Substitutions in a minibinder against a fungal lipid transfer protein

An arginine near the end of the target chain stands out in a site built largely from hydrophobic strands and proline-rich loops. The target is the phosphatidylglycerol/phosphatidylinositol transfer protein of Orbiliaceae, and the binder is a helical protein of 75 residues. All structures here are models, so every effect on binding is a prediction, not a measurement.

Target sequence: MKFSNVVTLLAAASSASAFAIDLGQSPIGSFDEPVSWDATIPGGSPIVHCSDPATDLVKIDRIYINPNPPAVGKTLHLEASGEVKRRIEEGAIMKVEVKLGYITLIKQTLDFCSNLEKANTTVNCPIEPGPLKIVKDQDLPKEIPPGKFKVTAELYTEKEDGDLITCLHAEVTFARR

Starting binder: GLREDVEEIKRQLTRIARKMGAGEYESDFQRLFRLLDEIERGEPGAEERFREVLARMMASAPPQYFAPFFPFAPQ

The predicted pose of the binder on its target:
Amino acid sequence: MKFSNVVTLLAAASSASAFAIDLGQSPIGSFDEPVSWDATIPGGSPIVHCSDPATDLVKIDRIYINPNPPAVGKTLHLEASGEVKRRIEEGAIMKVEVKLGYITLIKQTLDFCSNLEKANTTVNCPIEPGPLKIVKDQDLPKEIPPGKFKVTAELYTEKEDGDLITCLHAEVTFARR
Amino acid sequence: GLREDVEEIKRQLTRIARKMGAGEYESDFQRLFRLLDEIERGEPGAEERFREVLARMMASAPPQYFAPFFPFAPQ
């Protein structure tokens, strides 16, 4: 069984209590300049941009999850909509990092299109430019460890020297049971 | 903090080891537990080695055993 069977973007990018508006308006260090972009993604989810989305190859209009925050042992419903600016071809990759608290559990580069196919949505590569909607239900295990999960997914058009498709980040806290 | 995170991961690895049973992966589990102790102590490179062992196990074992570490991955 290969780890490449993991689909991460749509299901892995959920979190509780991330407030991207504050992050986009609070420059760090002695360089106290306003940022030119807002990390917020509307729609009722903890998912945010992790880089300036202006040059992204997709425009994300809405990401909605239910329940929000996600709950262990419950089905998580996800809806995402937006617009693809440039065809996404076979060979696209997804760099995934999953942390639980201070410990990085996963740091891998995955084939985006094969993992999208395994997610069994209505969307598969090649993804044509234009409007796009993704709907996914994901059952969450009951045995998820308590703590804060931090998930980052960076999508690129190809393995080397590719253009960024988008960068997404989510933080989800699961309470002790 | 870091100590609490290590303990939660140890508890989950114990549950996974019970479900998988003794055998092929027993030495890998022992290594994972040692590496978690090293991570707690701040040993250089321990976290990377932990991820490498975990990734190998997940590539060869049925994925449902490790689903609690990847709550948003398809099953």

That arginine, target Arg176, initially forms salt bridges with binder Glu4 and Glu8. The binder's first and third helices meet the target stretch from Leu100 to Leu105, while its fourth helix and C-terminal loop reach the region around target Pro145. Each candidate is made from the working design, the best so far, and compared with it.

The predicted outcome of A73L is a gain in binding. In the binder's terminal loop, Ala73 touches target Val6 and makes a backbone hydrogen bond to target Gln138. Leucine trades these for contact with target Ile106, and binder Glu8 picks up target Pro145. The longer hydrophobic side chain plausibly suits this nonpolar strand. This candidate becomes the working design.

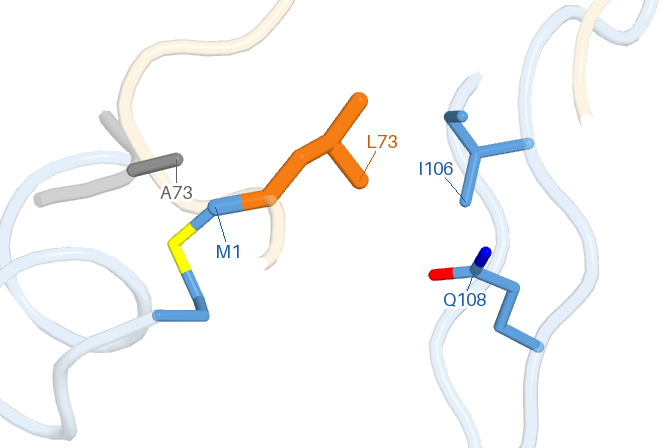
A73L in an overlay near target Met1, Ile106 and Gln108, with the old side chain gray, the new one orange and target residues blue. Throughout, dashed lines are the polar contacts of just the one model drawn; the text goes by what most predictions agree on, which may be fewer bonds.

For D5E/S27E, modelled binding falls below that of the working design. In the first helix, Glu5 keeps the aspartate's contact with target Gly101 and its hydrogen bond to the backbone of target Tyr102, but loses target Ile103. Binder Leu2 and Glu8 also slip off target Tyr102 and Pro145, respectively. Position 27 stays clear of the target. The looser fit may explain the loss, and the pair is dropped.

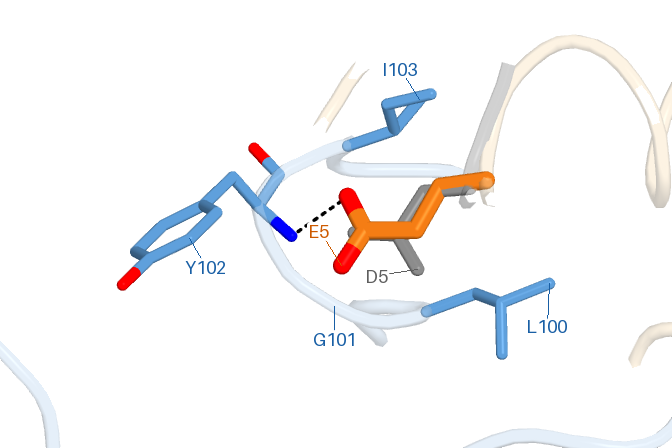
D5E beside target Gly101, Tyr102 and Ile103.

V6A/A67N/P74Q/Q75H makes predicted binding weaker. Shortening binder Val6 removes its contact with target Ile103. Light contacts from binder Ala67 to target Pro141 and from binder Pro74 to target Gln108 and Leu110 also vanish, while position 75 remains unengaged. The binder docks differently, so the cause is hard to locate, and none of these is kept.

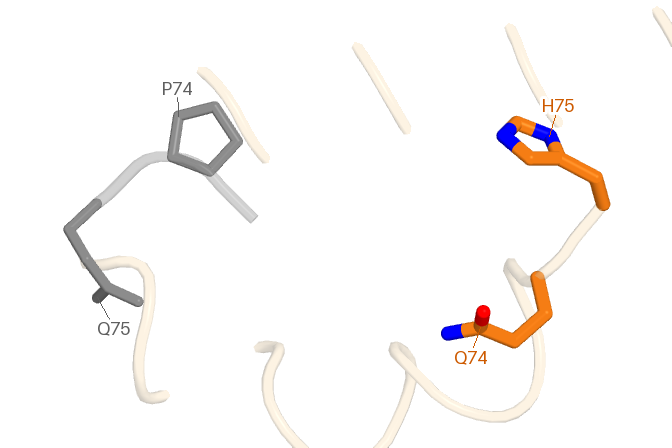
P74Q and Q75H in an overlay, with no target residue near enough to draw.

Judged against the working design, E8Q/L36M/P71A confers greatly diminished predicted binding. The candidate cannot be placed reliably on the target, so only the old contacts are informative. Glutamine removes the charge that pairs binder Glu8 with target Arg176, and alanine removes the rigid Pro71 ring that rests on target Pro141. Binder Leu36 only grazes target Ile103. Either of the first two losses could matter, and the set is discarded.

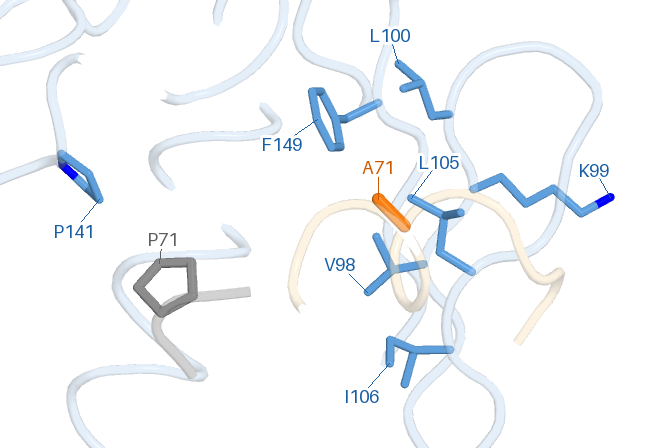
P71A in an overlay near target Leu100, Pro141 and Phe149.

The computed outcome of L2H/Q12N/P74F is a large loss of binding. With no dependable placement, the likely costs must be inferred. Histidine puts a polar ring where binder Leu2 lies against target Tyr102 and Ile103, and phenylalanine brings bulk where Pro74 just reaches target Gln108 and Leu110. Binder Gln12 has only a marginal contact with target Glu143. The working design stands.

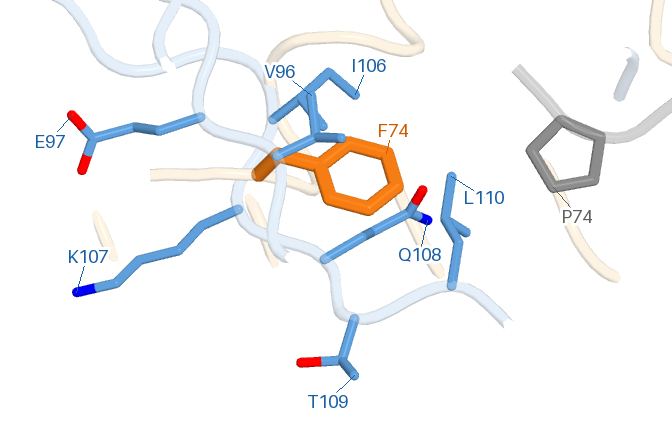
P74F in an overlay near target Gln108, Thr109 and Leu110.

For F70N, predicted binding drops far below that of the working design. Phe70, at the start of the binder's terminal loop, covers target Leu105 and Ile106. With a small polar amide there, the model finds no convincing placement. This single substitution suggests that the present arrangement relies on the ring's hydrophobic contact, and Phe70 stays.

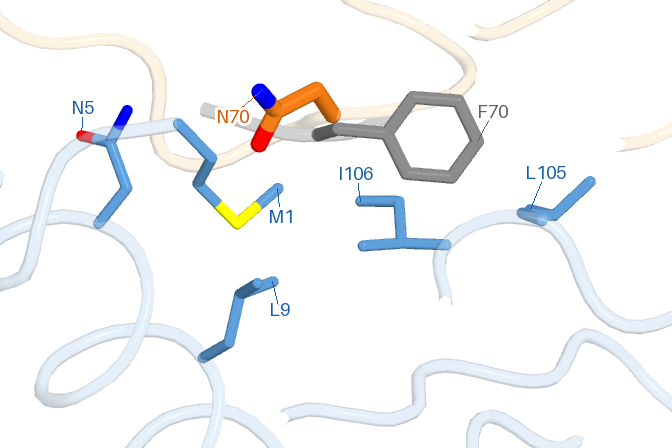
F70N near target Leu105 and Ile106.

R51Q makes predicted binding essentially no different. In the third helix, Arg51 lies along the target strand from Thr104 to Lys107, whereas the shorter glutamine reaches only Thr104. Binder Phe50 and Leu54 gain target Ile103 and Leu105, respectively, while the first helix loses some contact. These exchanges appear to balance, and the substitution is not adopted here.

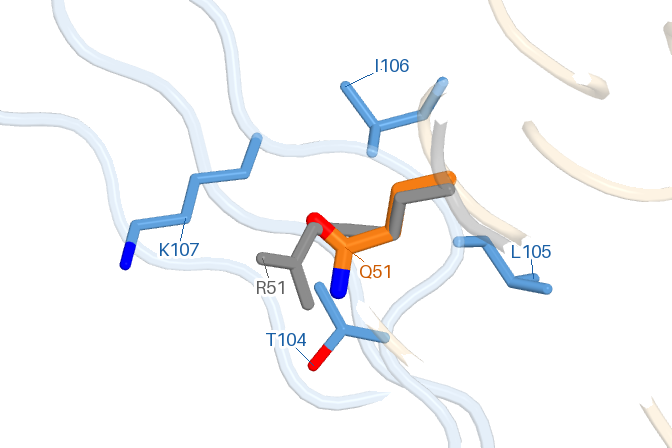
R51Q beside target Thr104 through Lys107.

Relative to the working design, E47H/A67V/F70V/F72Y confers much poorer modelled binding. The candidate has no trustworthy position on the target. It replaces binder Glu47, which hydrogen-bonds to target Thr104, and shrinks Phe70 over target Leu105 and Ile106. It also adds a hydroxyl to Phe72, which touches target Val6, and enlarges Ala67 beside target Pro141. These effects cannot be separated, and none is carried forward.

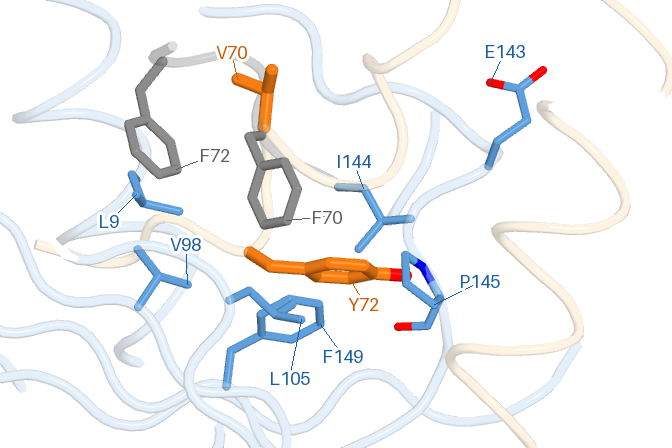
F72Y and F70V in an overlay near target Leu9, Leu105 and Pro145.

The expected outcome of D5E/F72L/L73A is a steep loss of binding. Placement is again uncertain. Two neighboring loop side chains shrink, Phe72 against target Val6 and Leu73 against target Ile106, while the acid beside target Tyr102 lengthens. Undoing the earlier gain at position 73 probably contributes, and the candidate is set aside.

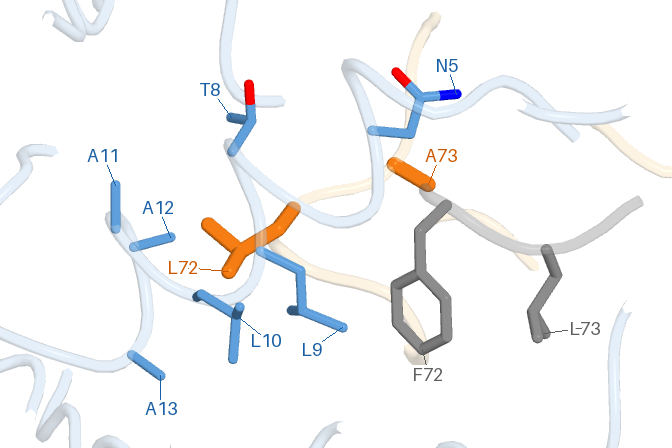
F72L and L73A in an overlay near target Asn5, Leu9 and Ala12.

With E8F/P68Y/L73I, computed binding ends far below that of the working design. The binder shifts on the target. Phe8 touches target Leu100 and Pro145 but gives up Pro146 and the salt bridge to Arg176. Tyr68 keeps the proline's contact with target Glu143, and Ile73 only brushes target Ile106. The added aromatic surface does not seem to repay what is lost, so the set is dropped.

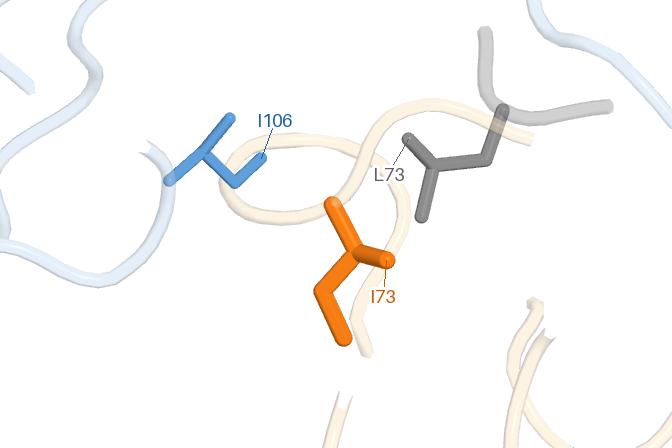
L73I in an overlay beside target Ile106.

G1I/E8R/F69M/L73F makes predicted binding much weaker. No reliable placement emerges. Arg8 would face target Arg176 with a like charge, and flexible methionine replaces the Phe69 ring between target Leu105 and Pro145. Bulk also grows at position 73, by target Ile106, and at position 1, by target Tyr102. Repulsion is one possible cause among several, and the working design is unchanged.

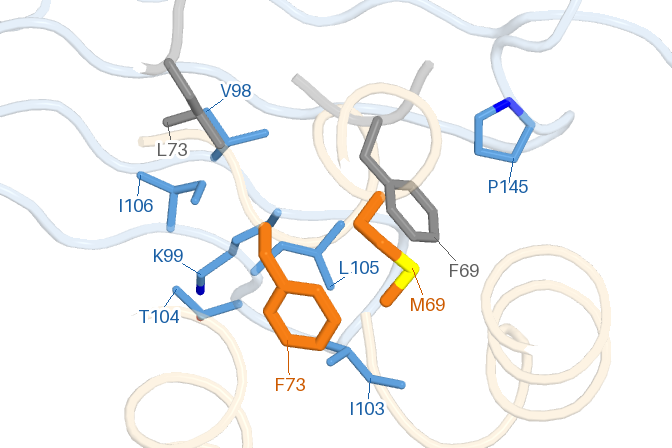
L73F and F69M in an overlay near target Leu105, Ile106 and Pro145.

Judged against the working design, D5E/Q12A/R51Q confers improved predicted binding. Glu5 again keeps its bond to target Tyr102 and loses Ile103. Ala12 sits lightly by target Pro145, and Gln51 hydrogen-bonds to the backbone of target Thr104. Binder Ile9 and Phe50 gain target Leu105, and binder Arg15 bonds to the backbone of target Glu143. The smaller residue at 12 may let the helix settle, but it is never tested alone. All three are carried forward.

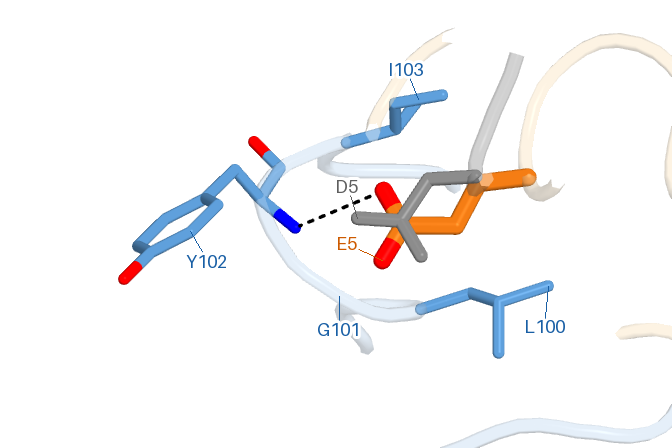
D5E beside target Leu100 through Ile103.

The modelled outcome of Q64H/F70N is a gain in binding. Position 64, in the fourth helix, makes no lasting target contact before or after. By now Phe70 touches only target Ile106, and asparagine preserves that contact. Binder Glu47 regains a hydrogen bond to target Thr104, while Phe50 moves to target Ile103 and Leu54 to target Leu105. F70N alone was very costly earlier, so its effect seems to depend on the surrounding sequence. Both substitutions enter the working design.

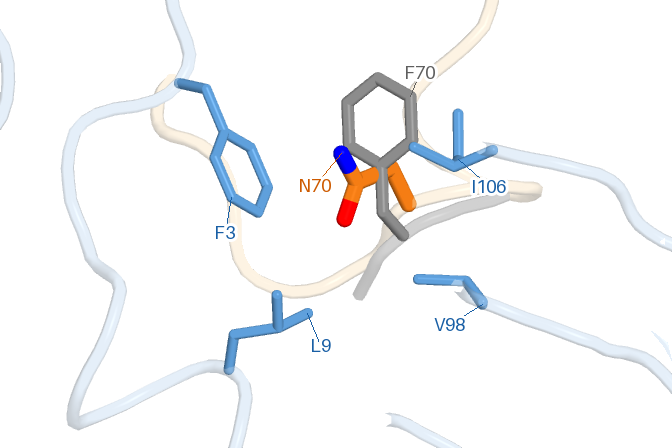
F70N near target Val98 and Ile106.

For E4R/S27E/Q30E, predicted binding is about level with the working design. None of these positions in the first two helices holds a steady target contact in either form, which fits the flat result. Binder Glu47 loses its hydrogen bonds to target Thr104 at no evident cost, hinting that they are dispensable. The set is not kept.

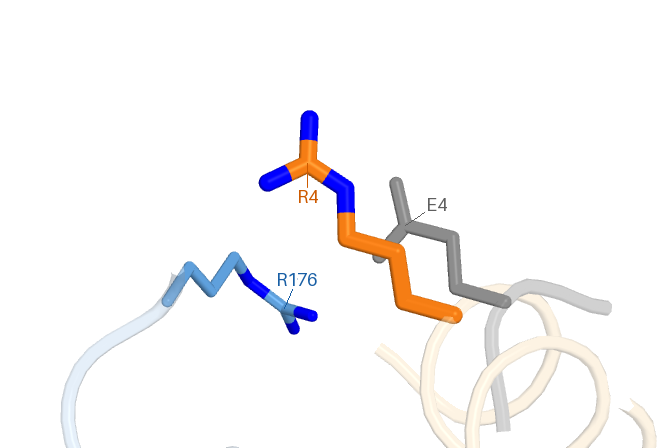
E4R near target Arg176.

L2M/L54Y/P74E makes expected binding far weaker. The model cannot settle on a placement. Binder Leu2 and Leu54 normally meet target Ile103 and Leu105, and a flexible methionine or bulky tyrosine may fit these spots poorly. Glutamate also removes the backbone constraint of Pro74, which lies near target Asn5 and Gln138. No single cause is isolated, and all three are dropped.

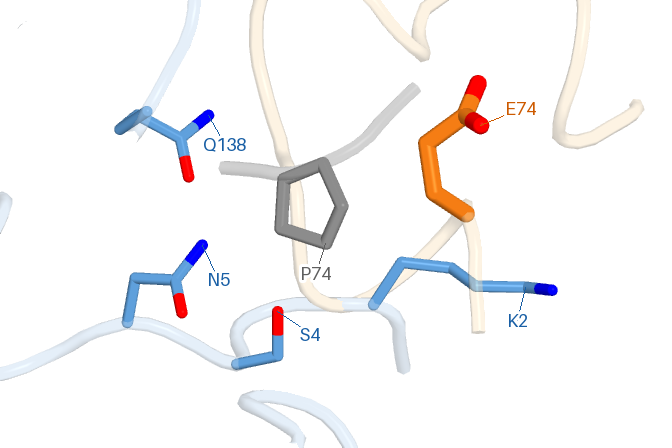
P74E in an overlay near target Asn5 and Gln138.

Compared with the working design, E4R/S27E/L32A/E47V confers better computed binding. In the third helix, Val47 replaces hydrogen bonds to target Thr104 with nonpolar contact to Ile103 and Thr104. Arg4 lies against target Arg176 despite their like charges, and positions 27 and 32 stay off the target. Binder Glu8 loses its salt bridge and Glu5 its backbone bond. Since E4R and S27E were part of a neutral set, Val47 is a plausible contributor, though L32A may also matter. All four are retained.

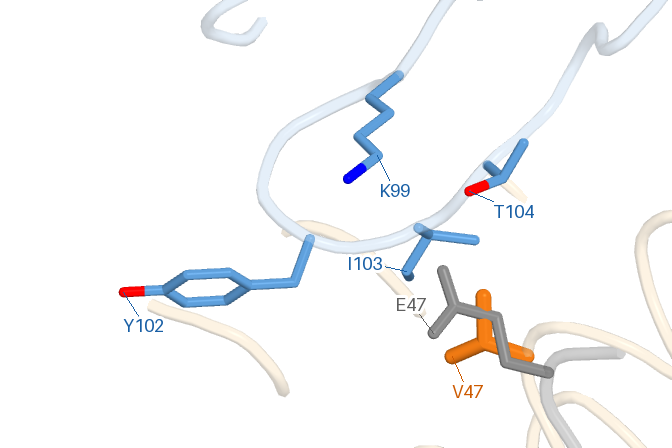
E47V beside target Tyr102, Ile103 and Thr104.

The predicted outcome of E8D/R15H/Q51S/L54I is a gain in binding. Asp8 keeps target Pro146 and restores the salt bridge to target Arg176. His15 rests against target Glu143, removing a positive charge from beside target Arg177. Ser51 keeps target Thr104 but releases Lys107, and Ile54 touches target Leu105 more lightly than leucine does. Better charge matching may account for the improvement, though the four act together. This becomes the working design.

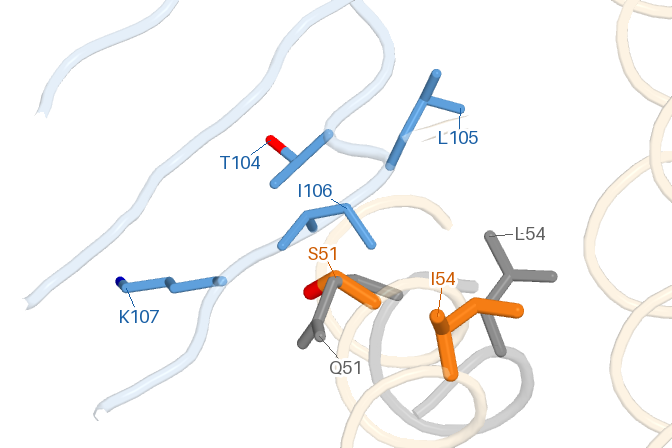
Q51S and L54I beside target Thr104 through Lys107.

For E5A/F50M/P71R, modelled binding falls far short of the working design. The candidate has no credible placement. Binder Glu5 only skims target Gly101, but Phe50 covers target Leu105, and Pro71 rests on target Ile144 while making a backbone hydrogen bond to target Gln138. A flexible, charged arginine probably suits that spot poorly, and methionine may cover less than the ring. The set is discarded.

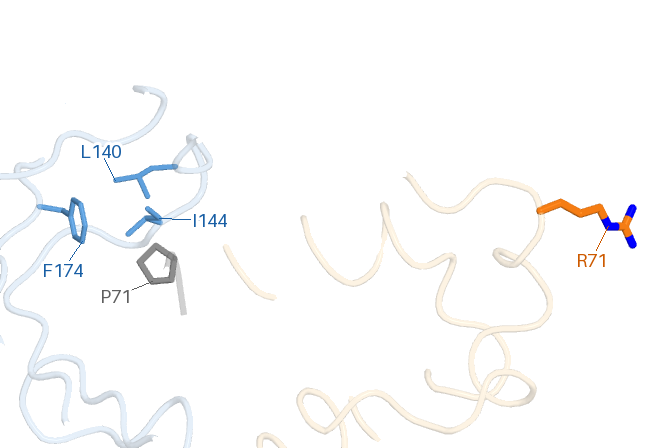
P71R in an overlay near target Leu140, Ile144 and Phe174.

The best design overall is the one completed by E8D/R15H/Q51S/L54I. It is predicted to bind far better than the starting binder, and its interface is modelled with confidence.

Final binder: GLRREVEDIKRALTHIARKMGAGEYEEDFQRAFRLLDEIERGEPGAVERFSEVIARMMASAPPHYFAPFNPFLPQ

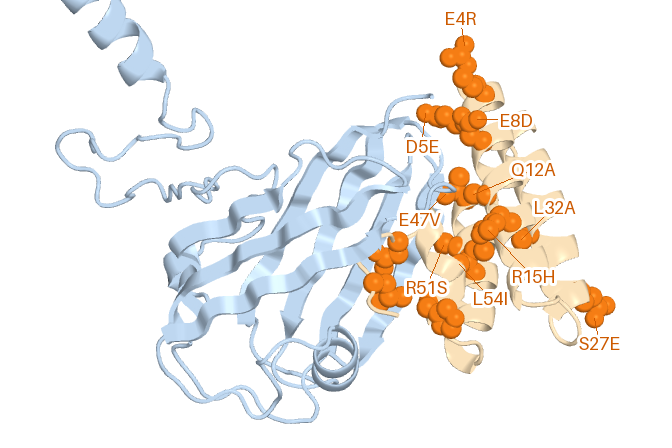
The final complex, with the target pale blue, the binder pale orange and side chains that differ from the start as orange spheres.

The predictions favor hydrophobic cover for target Ile103, Leu105 and Ile106, supplied by binder Leu2, Ile9, Ile39, Val47, Phe50, Met58 and Phe69. They accommodate small residues at binder positions 12 and 51, facing target Pro145 and Thr104. In the terminal loop they favor keeping Pro71 against target Ile144 and Phe72 against target Leu76 and Val151. Leucine at 73 is the only gain shown in isolation, although its contacts shift along the way.

At the charged edge, the models favor an acid at binder position 8 toward target Arg176 and accept histidine at 15 by target Glu143. They argue against removing that acid or replacing Pro71 or Phe72, with the caution that each was tried only alongside other substitutions. Position 70 accepts asparagine in one background and not in another, so its ring is best removed only after modelling the change in the full sequence.